A tryptophan on a β-strand marks one side of this site, across from helices carrying a lysine and an isoleucine. The target is a NIPSNAP family protein from a Chloroflexota bacterium, and the binder is a nanobody.

Target sequence: MLYELREYYTEPGLMYKLHARFRNHTLAIWDRLGIEVVGFWEELVGNNQRLTYIIRFKDMADREAKWGAFISDPEWQRVKAETEADGQFVSWVENRLMRPTDYSPLS

Starting nanobody: QVQLVESGGGLVQAEGSLRLSCLVSGDLSSIYSMGWYRQAPGKQREFVARINSNGRTKYADSVRGRFTISKDNSKKTLYLQMGSLQPEDTAVYYCRLLDEGDYWGQGTQVTVSS

Structure prediction before any mutation:
Amino acid sequence: MLYELREYYTEPGLMYKLHARFRNHTLAIWDRLGIEVVGFWEELVGNNQRLTYIIRFKDMADREAKWGAFISDPEWQRVKAETEADGQFVSWVENRLMRPTDYSPLS
Amino acid sequence: QVQLVESGGGLVQAEGSLRLSCLVSGDLSSIYSMGWYRQAPGKQREFVARINSNGRTKYADSVRGRFTISKDNSKKTLYLQMGSLQPEDTAVYYCRLLDEGDYWGQGTQVTVSS
């Protein structure tokens, strides 16, 4: 399996908008597109303007197909445009593409 | 689809300067993070500099004070002004745009001779 860790940094005070977009829109779109979620985490200690999540794919080709379908999805494009109409609430994004180690409980 | 084309690389003497450009086929105003990365032979690709839509910047410690990232939304272009170049700056330089999508250019070679 291929795992992708994504970190979204928000503008101060605007994390609730990112949570609302995931809760109300993005997860349903990912479910329709077959994008598998491992989890979402916010930090109890550290940076309270950072949301971390992990998704997984069979391999790089599966990621290209599914994530490409998400990026170009008309419902997603409408949701991003509407939720960001008053300004972007995400200030930075980072990602890492990862494979499990042989001792990892996730494979 | 977003396409990225780097230019401005080349051979330069130590202490010299270069300006890299990255022409973007899409709209920069919707992108969360725009940046430059580099990869020297036998090394992993490493972060160099990034700029967000609000103009905030971040630099790797190895280039801070020598390199300047900027953008021009009307020209759809991301820039890296590189000064006081050293042989250790020799690498292929890639521009990157990141929102939900993750877009890389094909890279431009920078070679700094001593």
């Amino acid at each position: 399996m291929l795992y992708e860790l994504r970190e979204y940094y928000t503008e101060p005070g605007l994390m609730y908008k990112l949570h609302a977009r995931f809760r109300n829109h993005t997860l349903a779109i990912w479910d329709r597109l077959g994008i598998e979620v491992v989890g979402f985490w916010e930090e109890l200690v550290g940076n309270n303007q950072r949301l971390t999540y992990i998704i997984r794919f069979k391999d790089m080709a599966d990621r290209e197909a599914k994530w490409g379908a998400f990026i170009s999805d008309p419902e997603w494009q409408r949701v991003k445009a509407e939720t960001e109409a008053d300004g972007q609430f995400v200030s930075w994004v980072e990602n890492r593409l990862m494979r499990p180690t042989d001792y990892s409980p996730l494979s | 689809q977003v396409q990225l084309v780097e230019s401005g690389g080349g051979l330069v003497q130590a202490e010299g300067s270069l300006r890299l450009s990255c022409l973007v086929s899409g709209d920069l105003s919707s992108i969360y993070s725009m940046g430059w990365y580099r990869q020297a032979p036998g090394k992993q690709r490493e972060f160099v500099a990034r700029i967000n839509s609000n103009g905030r910047t971040k630099y790797a410690d190895s280039v801070r004070g020598r390199f300047t990232i900027s953008k021009d939304n009307s020209k759809k272009t991301l820039y890296l002004q590189m000064g006081s170049l050293q042989p250790e700056d020799t690498a292929v330089y890639y521009c990157r745009l990141l929102d939900e999508g993750d877009y890389w250019g094909q890279g431009t070679q920078v070679t700094v001779s001593s």

Every verdict on binding is computed from a predicted structure, and nothing is measured. Numbering is sequential along each chain, with no antibody scheme. Each mutant is built on and compared with the reference, the best design so far.

## Mutant 1: D27I

The binder's Asp27, in CDR1, has no steady partner on the target. With isoleucine there, the model finds binding much less likely. No reliable pose emerges, and the starting contacts do not explain why.

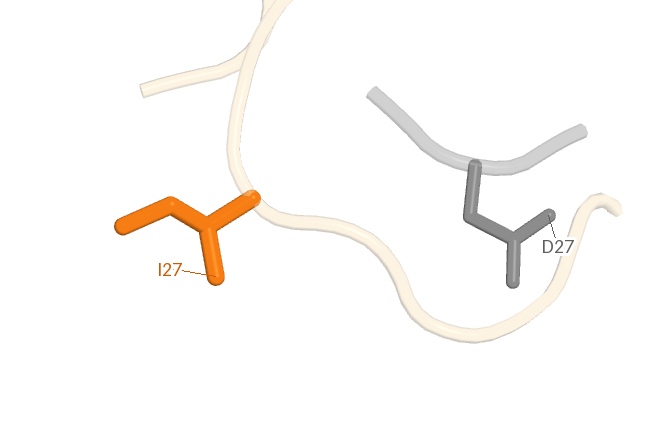
D27I laid onto the starting pose, with no target residue near enough to draw; close-ups show old side chains gray, new ones orange and target residues blue. The close-ups each come from a single predicted structure, whose polar contacts are dashed; some don't hold up in repeat predictions, and the text doesn't count them.

## Mutant 2: R50E

Arg50 in CDR2 rests against the target's Trp92 and forms a salt bridge with its Glu94. This mutant is less likely to bind, by the model, and is dropped. Glu50 only grazes target Val93, while the binder's Lys58 takes over both old partners. Bringing an acid near Glu94 probably costs more than that substitute recovers.

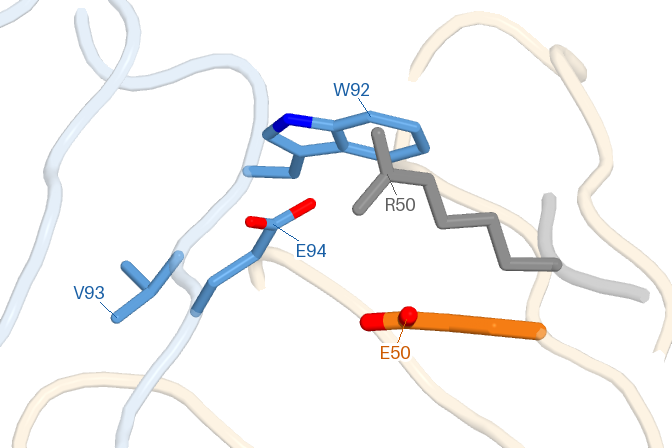
R50E with target Trp92, Val93 and Glu94.

## Mutant 3: Y32L

Tyr32 in CDR1 hydrogen-bonds to target Arg21 and Glu84 and lies against Lys80, Gln88, Val90 and Val93. The predicted chance of binding falls sharply, and the nanobody cannot be placed with confidence. Leucine lacks both ring and hydroxyl, so it plausibly leaves this partly polar surface poorly covered.

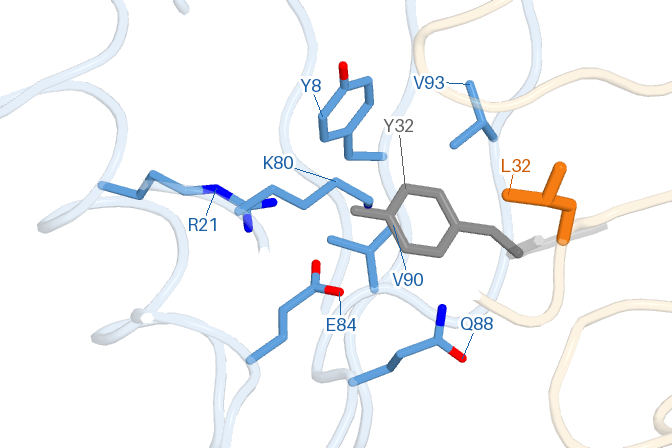
Y32L among target Arg21, Lys80, Glu84, Gln88, Val90 and Val93.

## Mutant 4: D27I, L28I, S33R

In CDR1, Asp27 and Leu28 make no lasting contact, and Ser33 brushes target Trp92 and Val93. The model rates the combination far less likely to bind and gives no dependable pose. D27I is a suspect, having failed alone. The starting design remains the reference.

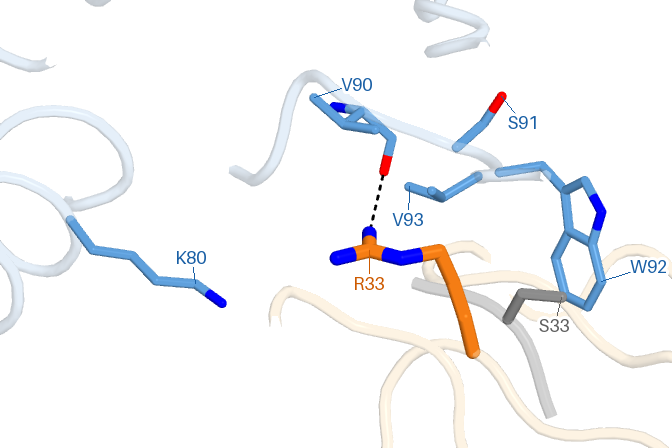
S33R with target Lys80 and Val90 through Val93.

## Mutant 5: L28I, S33R

Again the binder's idle Leu28 and lightly engaged Ser33 change, this time with Asp27 left in place. This mutant is more likely to bind, by the model, and becomes the reference.

Ile28 meets target Ile71. Arg33 lies along target Val90, Trp92 and Val93 and hydrogen-bonds to the Val90 backbone, despite the like charge of Lys80 nearby. The binder's Asp27 gains a hydrogen bond to target Gln77, while its Tyr32 loses those to Arg21 and Glu84. Better coverage of helix and strand may explain the gain, though neither mutation is isolated. The comparison with mutant 4 shows that D27I is harmful in this setting.

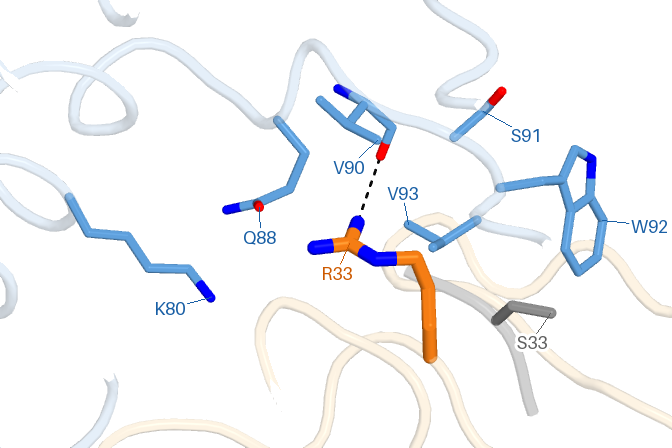
S33R with target Lys80, Gln88 and Val90 through Val93.

## Mutant 6: R96Y, E100D

In CDR3, Arg96 hydrogen-bonds to target Asn95. Glu100 pairs with target Lys80, leans on Phe70 and Trp76, and bonds through its backbone to Arg6. Binding becomes much less likely in the model, with no trustworthy pose. Aspartate may be too short for Glu100's job, but losing Arg96 could matter as much.

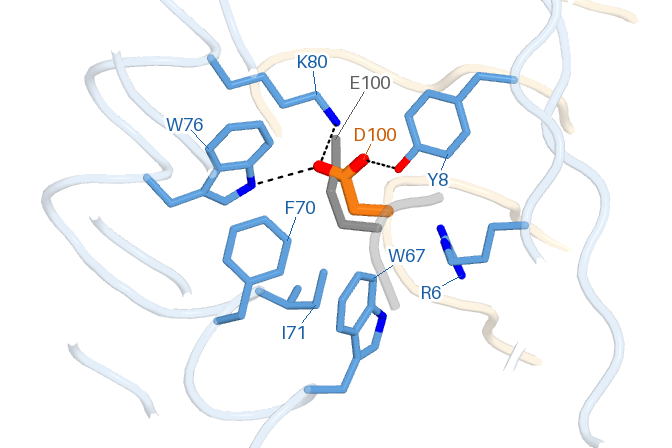
E100D with target Arg6, Phe70, Trp76 and Lys80.

## Mutant 7: T57S, E100T

Thr57 in CDR2 skims target Trp92, and Glu100 holds its salt bridge to target Lys80. By the model, this pair is far less likely to bind. Its placement is unresolved. Threonine gives up both the charge and reach of Glu100, which seems the likelier cause, although T57S is not tested separately.

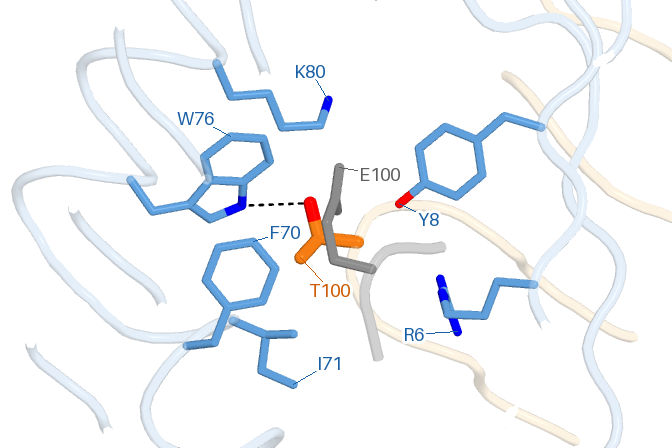
E100T with target Arg6, Phe70, Trp76 and Lys80.

## Mutant 8: D27S, R96Q, D99Y

The binder's Asp27 contacts target Ser72 and Gln77, and its Arg96 bonds to target Asn95. Asp99 in CDR3 pairs with target Lys80 and makes a backbone hydrogen bond to Arg6. The modelled likelihood of binding drops steeply, leaving no clear pose. Removing an acid beside Lys80 is a plausible cause, but the mutations cannot be disentangled.

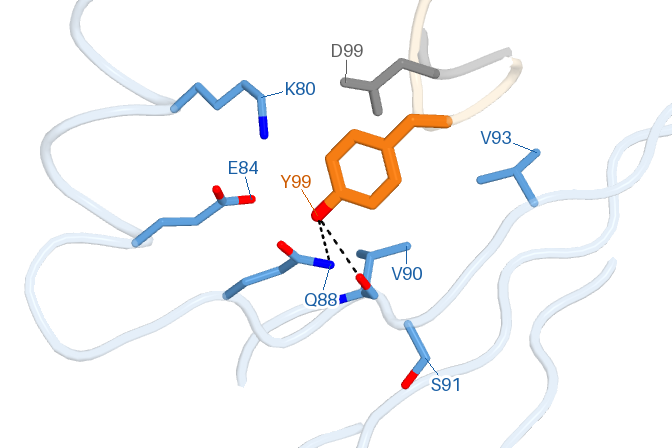
D99Y with target Lys80, Glu84, Gln88 and Val90.

## Mutant 9: R33S, L98F, D102G

The binder's Arg33 and Leu98 cover the target strand, Arg33 around Trp92 and Leu98 from Val93 to Asn95. Asp102 in CDR3 pairs with target Arg63 and bonds to Asn95, close to the like-charged Glu4. This mutant comes out far less likely to bind, with no convincing predicted pose. Lost polar anchors or the bulk of phenylalanine could be responsible.

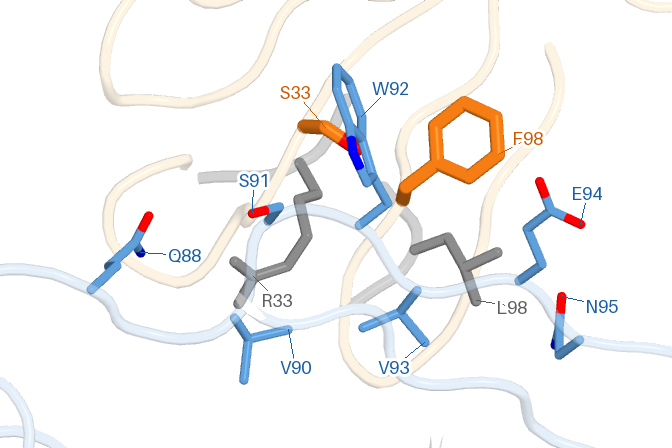
R33S and L98F with target Gln88 and Val90 through Asn95.

## Mutant 10: I51L, N52L, D99E

In CDR2, Ile51 just reaches target Trp92, while Asn52 sits against it and bonds to the Ser91 backbone. Asp99 pairs with target Lys80. The model judges binding much less likely and settles on no arrangement. Leucine cannot replace the hydrogen bond of Asn52, and the longer Glu99 may misplace its charge.

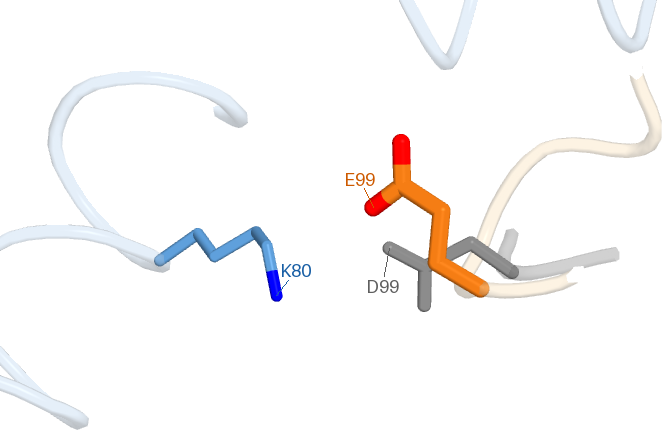
D99E with target Lys80.

## Mutant 11: R50T

The binder's Arg50 still contacts target Trp92 and Glu94. Threonine makes binding far less likely, by the model, and no firm pose results. Even glutamate kept a pose in the starting background, so side-chain length may matter here as well as charge. Mutant 5 remains the reference.

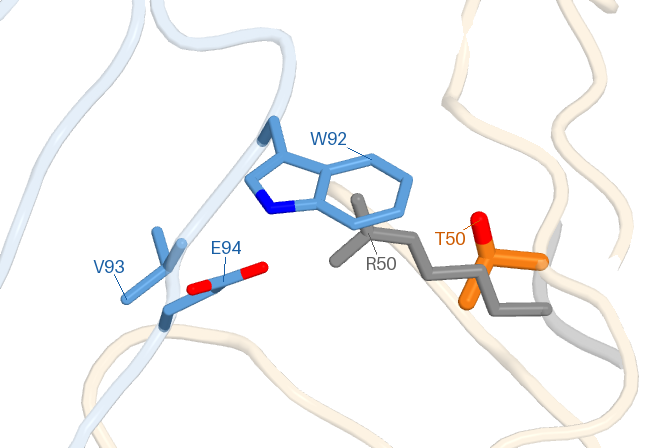
R50T with target Trp92, Val93 and Glu94.

## Mutant 12: N54R

Asn54 in CDR2 hydrogen-bonds to Glu11 on a target loop. With arginine, the design is predicted to be more likely to bind, and it becomes the reference. Arg54 lies against Glu11, forms a salt bridge with it and reaches the backbone of target Gln88. A long, positive side chain appears to suit this acidic spot better than a short amide.

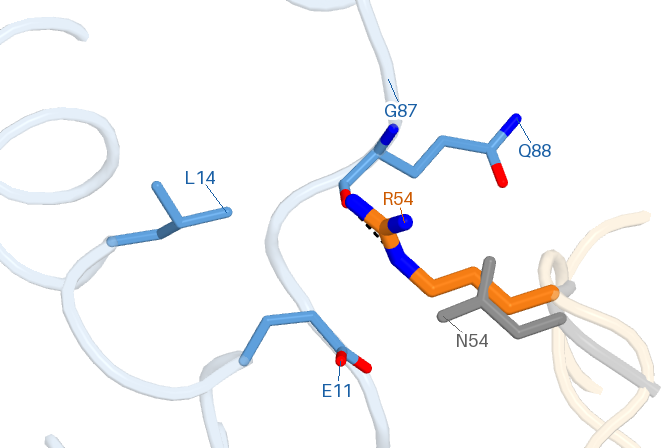
N54R with target Glu11, Leu14, Gly87 and Gln88.

## Mutant 13: D27I, S29F, L98N

The binder's Asp27 rests on target Ser72, Ser29 grazes target Gln77, and Leu98 spans target Val93 to Asn95. By the model, this mutant is far more likely to bind, and all three mutations carry forward.

The pose shifts. Ile27 lies against target Ile71 and Ser72, Asn98 hydrogen-bonds to the backbone of target Val93, and Phe29 finds no steady partner. The binder's Val2 gains contact with target Gly68, and its Ile28 moves from Ile71 to Gln77. A closer nonpolar fit along the helices may be the benefit. Since D27I hurt earlier, its value probably depends on the accompanying mutations, and none can take sole credit.

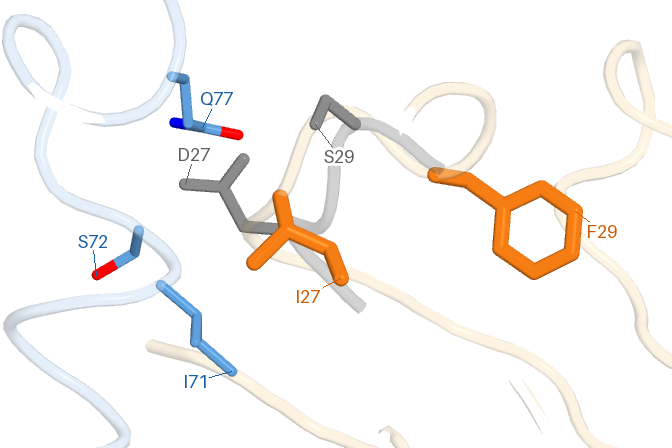
D27I and S29F with target Ile71, Ser72 and Gln77.

## Mutant 14: I27S, R33I, L97Y

The binder's Ile27 and Leu97 both touch target Ile71, and Arg33 bonds to the backbone of target Val90. Predicted binding is much less likely, so the reference stands. In a shifted pose, Ser27 and Tyr97 make no steady contact, Ile33 rests on target Trp92, and the binder's Val2 leaves Gly68 and Ile71. Breaking up the nonpolar cluster around Ile71 probably contributes.

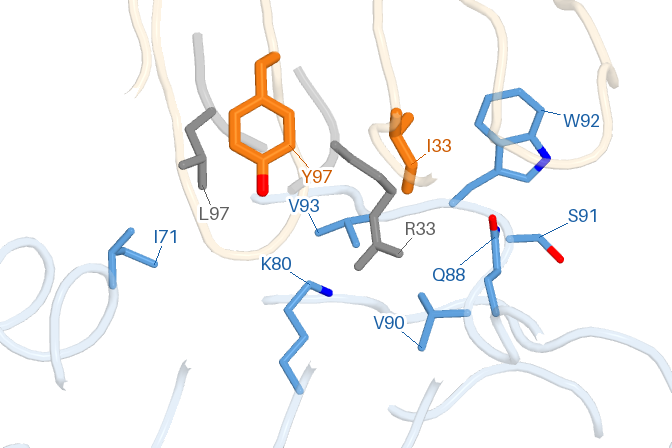
R33I and L97Y with target Ile71, Lys80, Val90 and Trp92.

## Mutant 15: I28L, S53A, N98D

The binder's Ile28 lies against target Gln77, Ser53 bonds to target Gln88, and Asn98 bonds to the backbone of target Val93. The model puts the chance of binding far below that of the reference. Leu28 keeps only a backbone bond to Gln77, Ala53 hardly reaches Gln88, and Asp98 disengages. Missing hydrogen-bond donors at 53 and 98 may add to the looser fit at 28.

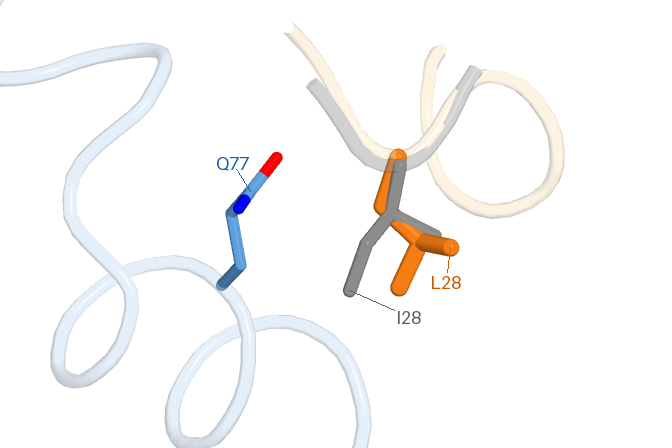
I28L with target Gln77.

## Mutant 16: I27D, S53Y

The binder's Ile27 sits against target Ile71 and Ser72, and Ser53 bonds to target Gln88. Together these mutations make binding much less likely in the model.

The binder's new Tyr53 contacts target Glu11, Gln88, Val90 and Ser91, hydrogen-bonding to Glu11 and the Gln88 backbone. However, the pose shifts: Asp27 only skims the helices, and Ile28 loses target Gln77. The added CDR2 contacts apparently do not make up for the CDR1 losses, and either mutation could drive the shift.

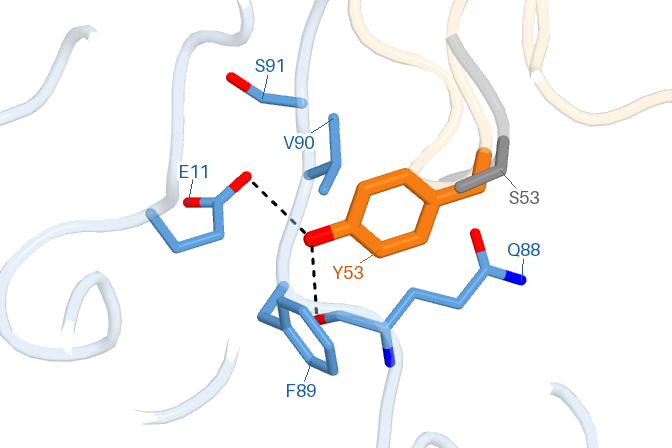
S53Y, with the old binder laid onto the new pose, beside target Glu11 and Gln88 through Ser91.

## Mutant 17: I28L, I31V

In CDR1, Ile28 and Ile31 both lean on target Gln77, and Ile31 also meets Lys80. The mutant is far less likely to bind, by the model. Leu28 scarcely reaches Gln77, and Val31 loses it while keeping Lys80 and adding a backbone bond there. Both mutations preserve nonpolar character, which suggests that exact shape matters against this helix.

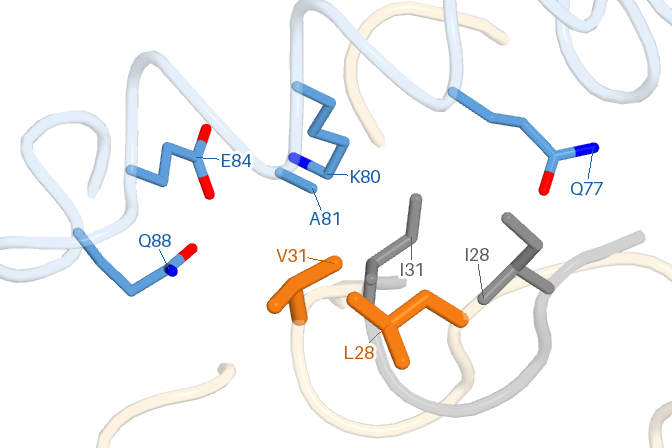
I31V and I28L with target Gln77, Lys80, Ala81, Glu84 and Gln88.

## The resulting design

Mutant 13 is the best overall and, by the model, far more likely to bind than the start. It carries D27I, L28I, S29F, S33R, N54R and L98N, and its interface is predicted with confidence.

Final nanobody: QVQLVESGGGLVQAEGSLRLSCLVSGIIFSIYRMGWYRQAPGKQREFVARINSRGRTKYADSVRGRFTISKDNSKKTLYLQMGSLQPEDTAVYYCRLNDEGDYWGQGTQVTVSS

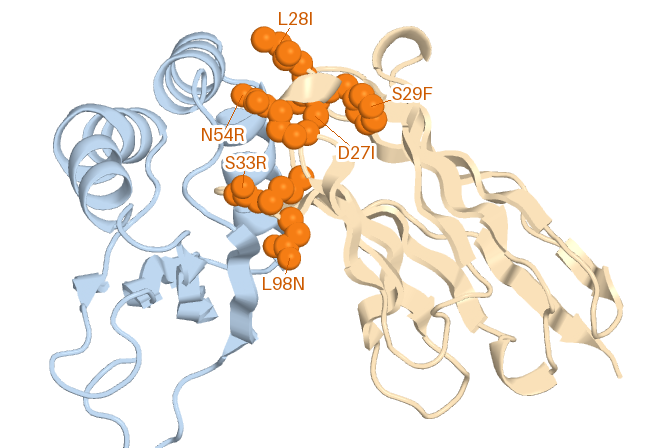
The whole final complex, with the target pale blue, the binder pale orange and side chains that differ from the start as orange spheres.

## What the target wants

The predictions favor nonpolar cover for target Ile71, supplied by the binder's Val2, Ile27, Tyr32, Leu97 and Tyr103, with isoleucines at 28 and 31 against target Gln77. Isoleucine at 27 is favored only in the later background.

They also favor complementary charges. The binder's Asp99 and Glu100 pair with target Lys80, Glu100 also with Arg21, and Asp102 with Arg63. CDR2 does best with arginines: Arg50 on target Trp92, Arg56 at target Glu11, and Arg54, which ends up bonded to the backbone of target Ala85. Hydrogen-bonding side chains suit the strand and its preceding loop, with Arg33 and Asn98 at the target backbone, Asn52 and Ser53 at target Gln88, and Arg96 at target Asn95.

Single mutations argue against leucine at binder position 32 and glutamate or threonine at 50. Less certainly, because these changes come in groups, the predictions disfavor resizing or neutralizing the CDR3 acids, removing hydrogen-bond donors, and replacing the CDR1 isoleucines even with close relatives.